# Reading a nanobody interface on a CopG/Arc/MetJ-type regulator, change by change

The surface this nanobody covers mixes two kinds of ground: helix side chains, several of them charged or histidine, and a strand that offers its backbone as well as its side chains. It belongs to a putative transcriptional regulator from Methanoregula formicica, with a CopG/Arc/MetJ DNA-binding domain and a metal-binding domain. Structures and outcomes alike are computed: a model scores predicted interfaces, and nothing here has been measured.

Target sequence: MGNRLNQWKDGGCNAMKVQQEQRGAMTVIYDYSQKSVWLTLEHVQHRYSGIIRASVRSQMTENLGMVVMLLKGQDDQCASLLEQLKAKKGVRSVNLTVIPPEQ

Starting nanobody: EVQLAESGGGLVEPGGSLRLSCAASGRISSIYSVGWGRQAPGKQRELVATIYDDGNIYYVDSVKGRFTISRDNAKNTVYLQMNSLKPEDTAVYYCNAYISLGRSLRLTSWGQGTQVTVSS

Computed backbone of the complex, before any changes:
């Protein structure tokens, strides 16, 4: 058995000494009128293309948009994406739903 | 379902030019935007330019004035004309699109990309 660890950690992306692959979905709710958020999402889709398996963006109300991203990748990459999006003005919430490892 | 294919990369000297192509096939009427990104060795992929279905265009600051994105609807192809190339433009270049699903936009998968190398 190699040094691979298939454990999912917690509800957020969390970096560890031994890298782990996380699978899950990230939901971003944002002010739809904030053009800077749209541009940020353009940048992150490129920057994190290695972990984004699918992405759907939608206007949910007149004032709120939502992005749902299916993720598969390293814990530290997921955490980095989460931090960048949470820090952006106009982002109302970012949540990560993690698929627990199977036995 | 929309498929995109990158081409036009190559080796060029500093100050030279290249034109990249992103050819689209499939349900192309649903394309909302086409974007170019690039990934240099050891770096994260970064956005370069985007062209939208209404004709609006965005460039990142590092390429403004040197790169031009354009669209040929007859050929279903988006071009990235890269002039005044510098060694720091060396990267694999990828195109990608948002597809309209009515009120939602879906991001297409990434392809293999096309290599651009700028060196003397």
């Amino acid at each position: 058995m190699g040094n691979r660890l298939n454990q999912w950690k917690d509800g957020g992306c969390n970096a560890m000494k031994v890298q782990q692959e996380q699978r899950g979905a990230m939901t971003v709710i944002y002010d739809y009128s904030q053009k800077s958020v749209w541009l940020t999402l353009e940048h992150v889709q490129h920057r994190y293309s290695g972990i984004i398996r699918a992405s759907v963006r939608s206007q949910m109300t007149e004032n709120l948009g939502m992005v749902v991203m299916l993720l598969k990748g390293q814990d530290d990459q997921c955490a980095s994406l989460l931090e960048q999006l949470k820090a952006k003005k106009g982002v109302r919430s970012v949540n990560l739903t993690v698929i627990p490892p199977e036995q | 379902e929309v498929q995109l294919a990158e081409s036009g990369g190559g080796l060029v000297e500093p100050g030279g030019s290249l034109r990249l192509s992103c050819a689209a096939s499939g349900r192309i009427s649903s394309i909302y935007s086409v974007g170019w990104g690039r990934q240099a060795p050891g770096k994260q992929r970064e956005l370069v330019a985007t062209i939208y279905d209404d004709g609006n265009i965005y460039y990142v600051d590092s390429v403004k004035g040197r790169f031009t994105i354009s669209r040929d609807n007859a050929k279903n192809t988006v071009y990235l004309q890269m002039n005044s190339l510098k060694p720091e433009d060396t990267a694999v270049y990828y195109c990608n699109a948002y597809i309209s699903l009515g009120r939602s936009l879906r991001l297409t998968s990434w392809g293999q990309g096309t290599q651009v190398t700028v060196s003397s």

Numbering simply runs along each chain as shown, so it is not an antibody scheme. On the target, the helix side supplies Trp38, Leu39, Glu42, His43, Gln45, His46 and Arg47, and the strand side supplies Ser55, Val56, Arg57 and Ser58, with Ser49 in a loop.

On the binder, CDR3 does much of the work. Tyr98 reaches the target's Gln45 and Arg57, while Leu105 and Leu107 pair backbone to backbone with Arg57 and Ser55. Tyr58 in CDR2 covers Leu39, and the framework residues Arg45, Leu47 and Trp110 lie over the histidine side. This starting design is the first incumbent, and each step changes the incumbent of the moment.

## 1. Y98E

When introduced into this binder, Y98E is predicted to impair binding to the target, so the incumbent stays. Tyr98 in CDR3 hydrogen-bonds and packs against the target's Gln45 and Arg57. Glu98 forms a salt bridge with Arg57 but loses Gln45. The likely reason is that one charge pair doesn't replace the broad contact of an aromatic ring.

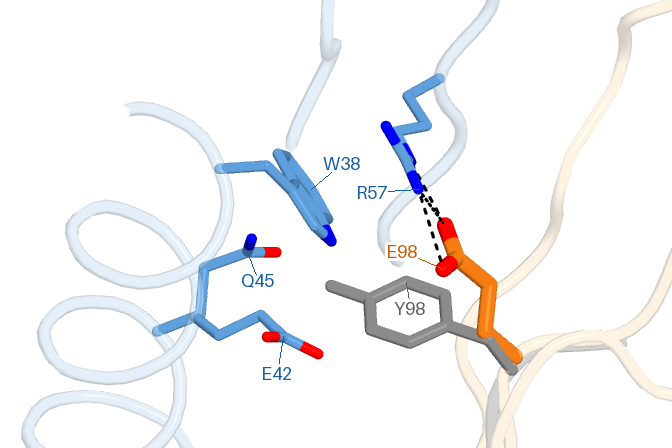
Y98E in close-up, with the old side chain gray, the new one orange, and the target's Trp38, Glu42, Gln45 and Arg57 blue. In every panel, a dashed line is a polar contact in that particular model; the text follows the consensus of the predictions, so the two can differ.

## 2. R106V

With R106V in place, the target is predicted to be engaged better than by the incumbent, and the change is carried forward. Residue 106 is in CDR3, and both the old arginine and the new valine pack on the target's Val56. Valine is probably the better match because it is hydrophobic like its neighbor, and it brings no positive charge to a strand that already carries Arg57.

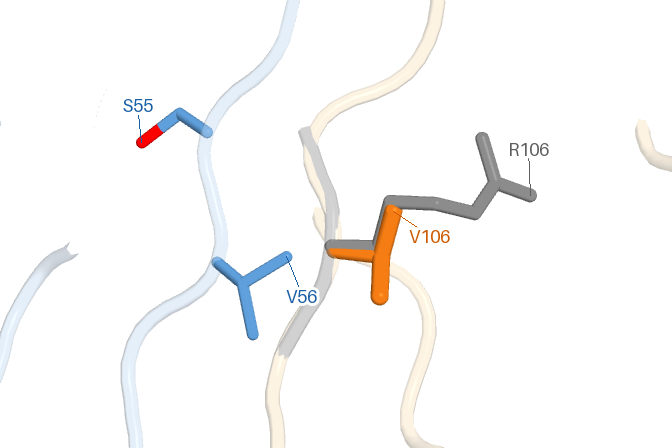
R106V in close-up, beside the target's Ser55 and Val56.

## 3. Y98I

The Y98I variant of the binder is predicted to engage the target far less strongly than the incumbent does, and it is dropped. Tyr98 has hydrogen bonds and packing with Gln45 and Arg57; Ile98 only grazes Glu42, Gln45 and Arg57. Isoleucine has neither a ring nor a polar group, which plausibly leaves it little to offer these polar and charged neighbors.

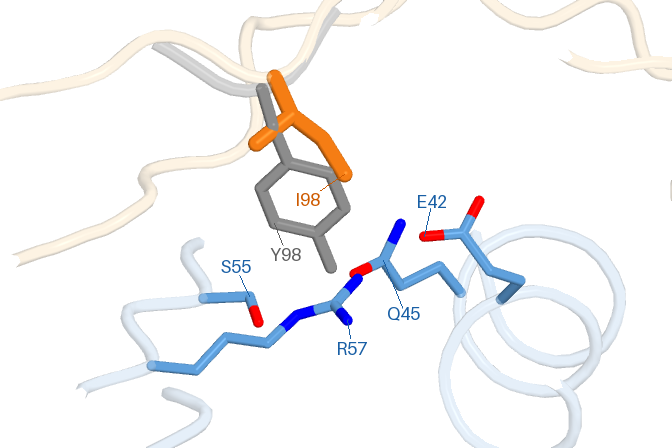
Y98I in close-up, with the target's Glu42, Gln45, Ser55 and Arg57.

## 4. Y58D/S104T/L107F

For binding to the target, Y58D/S104T/L107F is predicted to be strongly detrimental, and the incumbent stays. In CDR2, Asp58 loses the contact Tyr58 had with Leu39. In CDR3, Thr104 packs on Ser58 where Ser104 hydrogen-bonded to it, and Phe107 keeps Gln45 and the backbone pairing with Ser55 but loses its packing there. A small, charged aspartate is a poor partner for a leucine, which may be part of the problem, but the three changes can't be separated.

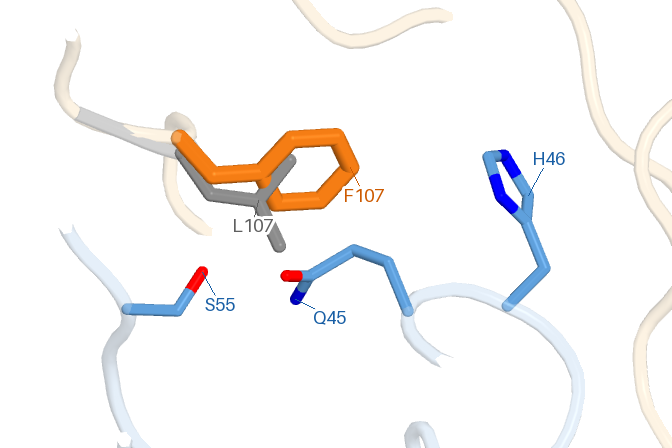
L107F in close-up, with the target's Gln45, His46 and Ser55.

## 5. Y98E

Here Y98E returns, now alongside Val106. Binder with Y98E — predicted to be a far weaker hit than the incumbent, which is kept. Glu98 again forms a salt bridge with Arg57 and now also contacts Trp38, but its negative charge sits close to the target's Glu42. That repulsion is a reasonable suspect. Elsewhere, Tyr32 loses Trp38 and Arg45 loses its packing on His46, while new backbone pairings at Val106 and Thr108 don't make up for it.

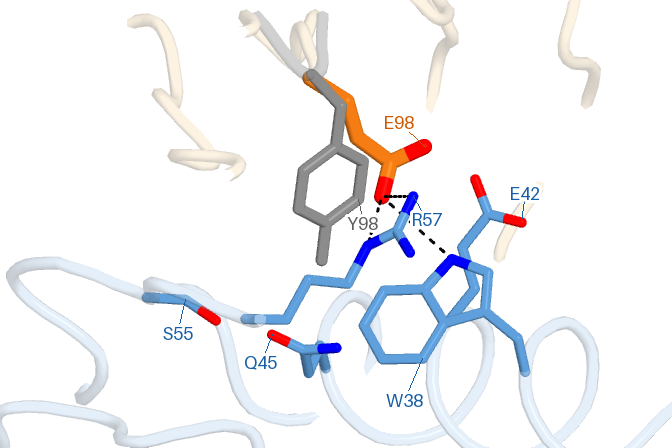
Y98E in close-up, with the target's Trp38, Glu42, Gln45, Ser55 and Arg57.

## 6. S104N

When introduced into this binder, S104N is predicted to have about no effect on binding to the target, so the incumbent stays. Ser104 in CDR3 hydrogen-bonds to the target's Ser58. Asn104 keeps that bond and adds packing on Val56. The longer side chain is still polar, so it can hold the old contact, but the extra packing seems to be worth little by itself.

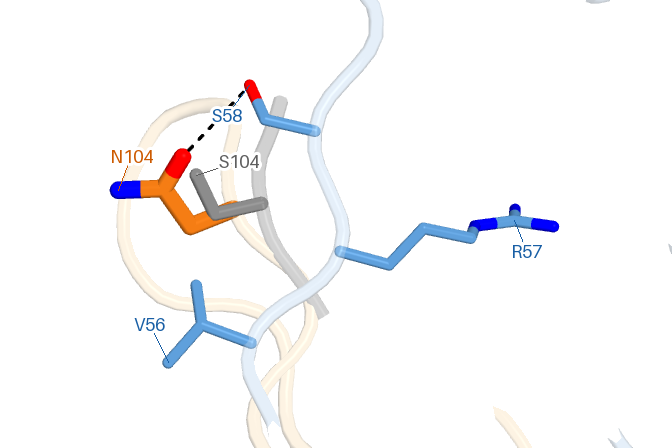
S104N in close-up, with the target's Val56, Arg57 and Ser58.

## 7. T50H/Y52H/S104T

With T50H/Y52H/S104T in place, the target is predicted to be engaged worse than by the incumbent, which remains. In CDR2, His50 gains packing on Trp38 and Glu42, whereas His52 packs on Trp38 but gives up Tyr52's hydrogen bond to it. In CDR3, Thr104 merely brushes the strand and loses the bond to Ser58. With contacts both gained and lost, the listing doesn't clearly explain the result, and no single change can be blamed.

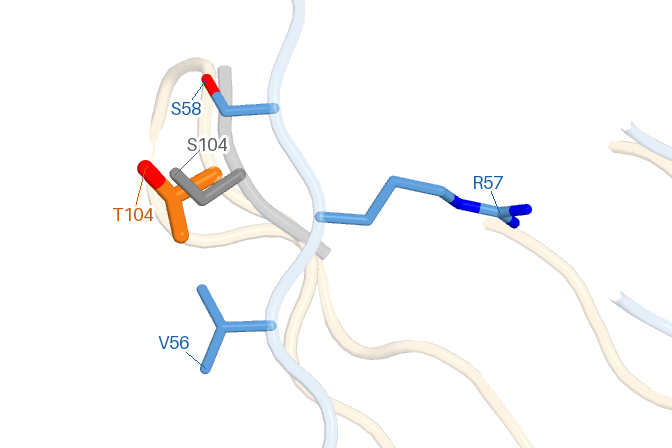
S104T in close-up, with the target's Val56, Arg57 and Ser58.

## 8. Y98V/I99R/V106R

The Y98V/I99R/V106R variant of the binder is predicted to engage the target far less strongly than the incumbent does, and it is dropped. All three positions are in CDR3. Tyr98 holds Gln45 and Arg57, Val106 covers Val56, and Ile99 has no steady contact. The model doesn't settle on a binding pose for the variant, so there are no new contacts to read. Two added arginines near a site containing Arg57 and the loss of the ring at 98 are both plausible causes, but they aren't separated.

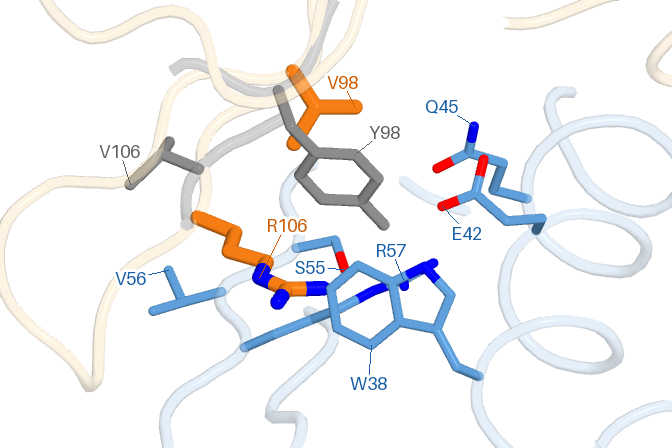
V106R and Y98V laid onto the earlier design's pose, with the target's Trp38, Glu42, Gln45, Ser55, Val56 and Arg57.

## 9. Y58N/N96D/L107R

For binding to the target, Y58N/N96D/L107R is predicted to be detrimental, and the incumbent stays. Arg107 looks good on paper: it keeps Leu107's contacts with Gln45 and Ser55 and adds a salt bridge to Glu42. But Asn58 only skims Leu39, which Tyr58 covered, and Asp96 now touches His46 alone, where Asn96 also brushed Gln45. The binder's Tyr32 and Tyr52 also lose their contacts with Trp38. The smaller, polar side chain at 58 may cost more than the new charge pair returns, though the combination leaves that open.

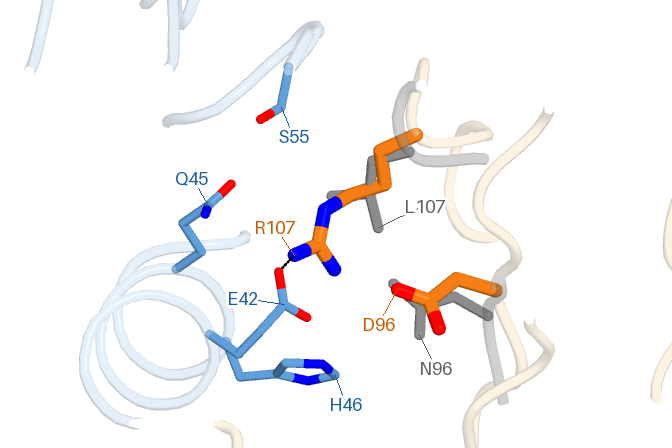
L107R and N96D in close-up, with the target's Glu42, Gln45, His46 and Ser55.

## 10. Y58R

Binder with Y58R — predicted to be a far weaker hit than the incumbent, which is kept. This time position 58 changes alone. Tyr58 packs on the target's Leu39; with Arg58 the model finds no pose it trusts, so the new contacts can't be described. A likely reason is that a charged, non-aromatic chain suits Leu39 less well than a tyrosine ring does.

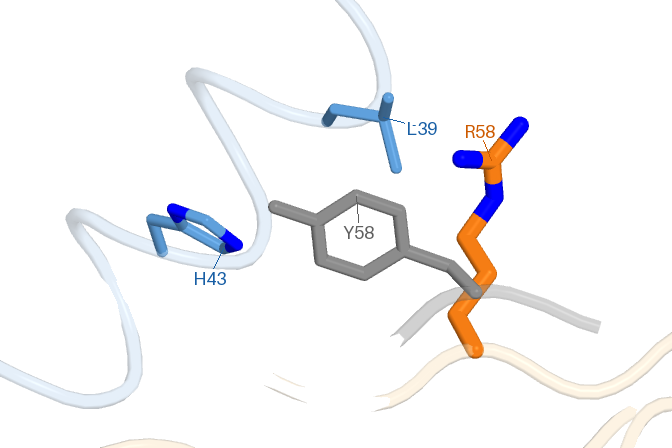
Y58R in close-up, with the target's Leu39 and His43.

## 11. S104K/L105F

When introduced into this binder, S104K/L105F is predicted to impair binding to the target severely, so the incumbent stays. Lys104 packs on Val56 but loses Ser104's hydrogen bond to Ser58. Phe105 keeps the backbone pairing with Arg57, yet its side chain leaves Trp38 and packs on Arg57 instead. Lysine also adds positive charge near a strand that already has an arginine, which may hurt, but the two changes are not tested apart.

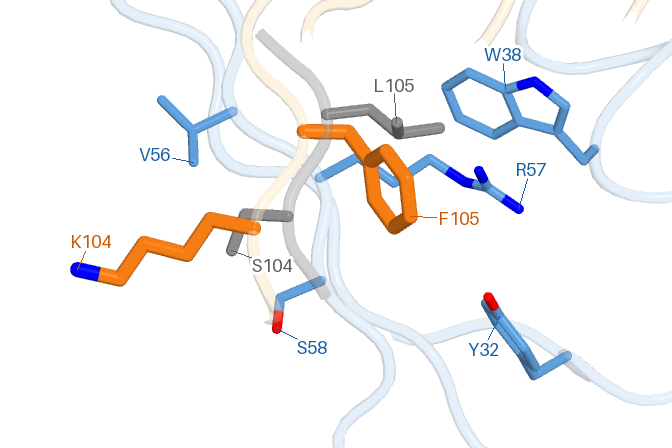
L105F and S104K in close-up, with the target's Tyr32, Trp38, Val56, Arg57 and Ser58.

## 12. S33Q/Y98W/S104N

With S33Q/Y98W/S104N in place, the target is predicted to be engaged better than by the incumbent, and all three changes are carried forward. In CDR1, Ser33 has no steady contact, while Gln33 hydrogen-bonds to both Glu42 and Arg57. In CDR3, Trp98 spreads over Glu42, Gln45, Ser55, Val56 and Arg57, further than Tyr98 did, and hydrogen-bonds to Glu42. Asn104 behaves as it did alone, when it was about neutral. The gain therefore more likely comes from 33, 98 or both, through a larger aromatic surface and added polar contacts.

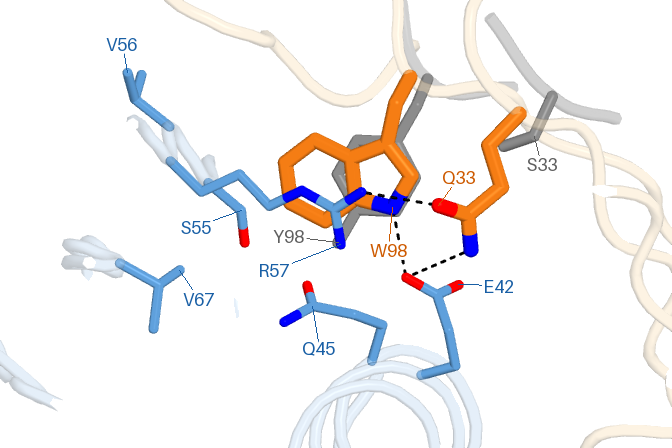
Y98W and S33Q in close-up, with the target's Glu42, Gln45, Ser55, Val56, Arg57 and Val67.

## 13. Q33K

The Q33K variant of the binder is predicted to engage the target far less strongly than the incumbent does, and it is dropped. Gln33 bonds to both Glu42 and Arg57. Lys33 makes a salt bridge with Glu42 but loses Arg57, and Leu107 loses its packing on Gln45. The probable reason is charge: lysine suits the glutamate but not the nearby arginine, whereas neutral glutamine can serve both.

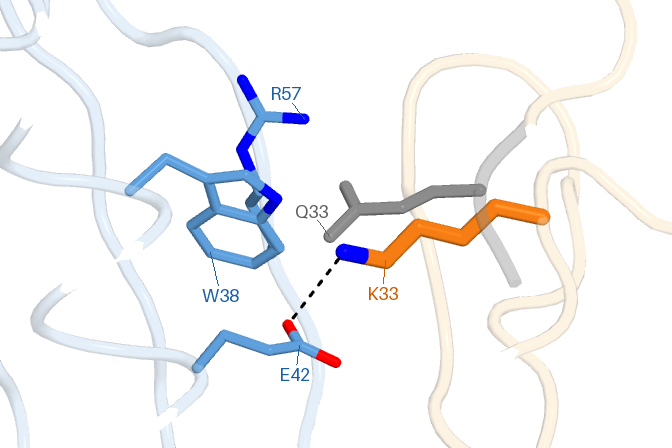
Q33K in close-up, with the target's Trp38, Glu42 and Arg57.

## 14. Q33S/W98V/N104S

For binding to the target, Q33S/W98V/N104S is predicted to be strongly detrimental, and the incumbent stays. The change removes Gln33's bonds to Glu42 and Arg57, Trp98's wide contact and Asn104's packing on Val56, and the model no longer commits to a pose. Serines at 33 and 104 were both present in earlier incumbents, so suspicion falls on Val98, which is small and has no ring. The step doesn't isolate it.

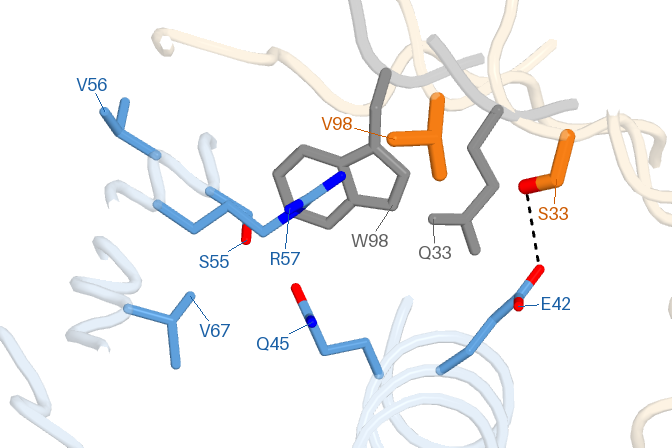
W98V and Q33S in close-up, with the target's Glu42, Gln45, Ser55, Val56, Arg57 and Val67.

## 15. Y32Q/L101V

Binder with Y32Q/L101V — predicted to be a stronger hit than the incumbent, so both changes are carried forward. In the incumbent, Tyr32 in CDR1 just grazes Arg57, and Gln32 has no steady contact at all. In CDR3, residue 101 doesn't steadily touch the target as leucine or as valine. The contacts don't explain the gain, and it can't be divided between the two changes.

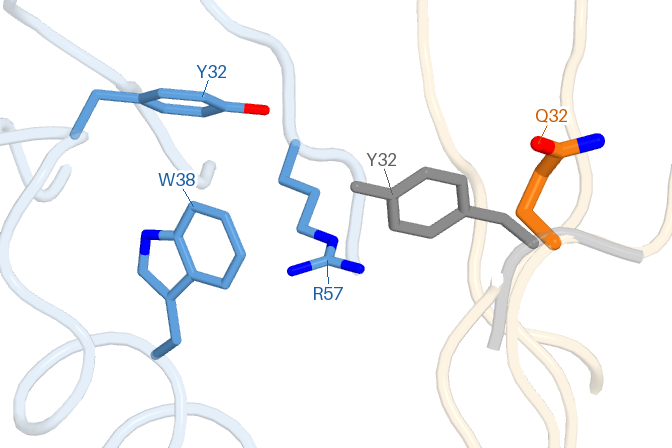
Y32Q in close-up, with the target's Tyr32, Trp38 and Arg57.

## 16. N104L

When introduced into this binder, N104L is predicted to have about no effect on binding to the target, and the incumbent stays. Asn104 packs on Val56 and hydrogen-bonds to Ser58; Leu104 keeps the packing and loses the bond. Leucine's hydrophobic fit with Val56 may offset the lost polar contact.

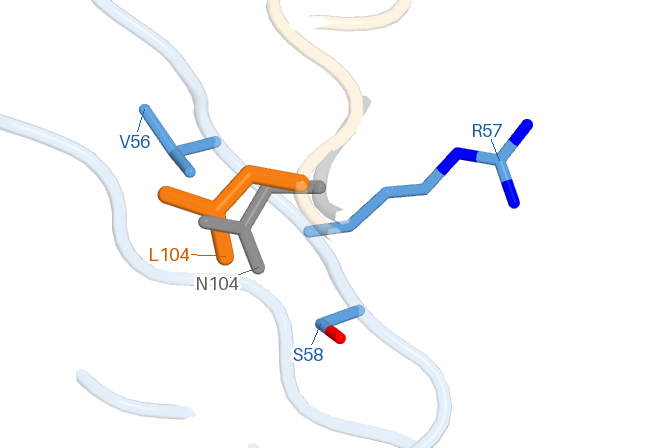
N104L in close-up, with the target's Val56, Arg57 and Ser58.

## 17. W98D/L107Y

With W98D/L107Y in place, the target is predicted to be engaged worse than by the incumbent, which is kept. Asp98 forms a salt bridge with Arg57 but gives up Trp98's contacts with Glu42, Gln45, Ser55 and Val56. Tyr107 moves to Val56, losing Leu107's packing on Gln45 and Ser55 and its backbone pairing with Ser55. Trading a broad aromatic surface for a small acid is probably part of the cost, though the share of each change is unknown.

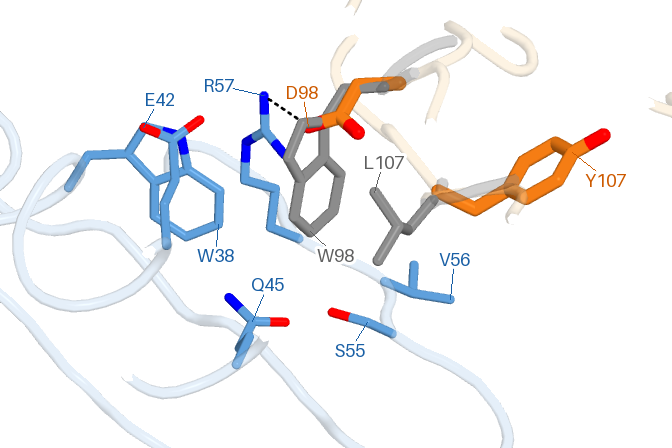
W98D and L107Y in close-up, with the target's Trp38, Glu42, Gln45, Ser55, Val56 and Arg57.

## The overall best and what this target wants

The best design is the incumbent left by Y32Q/L101V, which also carries R106V and S33Q/Y98W/S104N. It is predicted to bind far better than the starting nanobody.

Best design: EVQLAESGGGLVEPGGSLRLSCAASGRISSIQQVGWGRQAPGKQRELVATIYDDGNIYYVDSVKGRFTISRDNAKNTVYLQMNSLKPEDTAVYYCNAWISVGRNLVLTSWGQGTQVTVSS

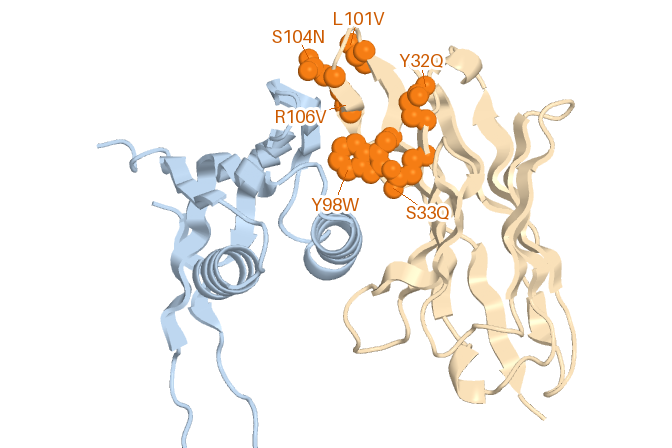
The whole final complex, with the target pale blue, the binder pale orange, and side chains that differ from the start shown as orange spheres.

The predictions favor a large aromatic at position 98, set among Glu42, Gln45 and Arg57. Glutamate and isoleucine lose there on their own, and aspartate and valine lose in combinations. The acids do pair with Arg57, so a salt bridge alone is a poor guide here. Tryptophan appears in the best design, but its edge over tyrosine was never isolated from S33Q.

At position 33, between Glu42 and Arg57, they favor a neutral polar side chain such as glutamine over lysine. At 106, against Val56, they favor a small hydrophobic one over arginine. Position 58 should stay tyrosine, over Leu39 and His43: arginine alone fails badly, and aspartate and asparagine both sit in losing combinations.

Position 104 is more forgiving, with serine, asparagine and leucine predicted about equal; threonine and lysine appear only in losing combinations. Leucine at 107 is the safer choice, since phenylalanine, arginine and tyrosine all came with losses, though never alone. The backbone pairing of 105 with Arg57 and of 107 with Ser55 is worth preserving, as are the untested framework contacts of Arg45, Leu47 and Trp110 around His46. Above all, avoid adding a charge that satisfies either Glu42 or Arg57 while ignoring the other.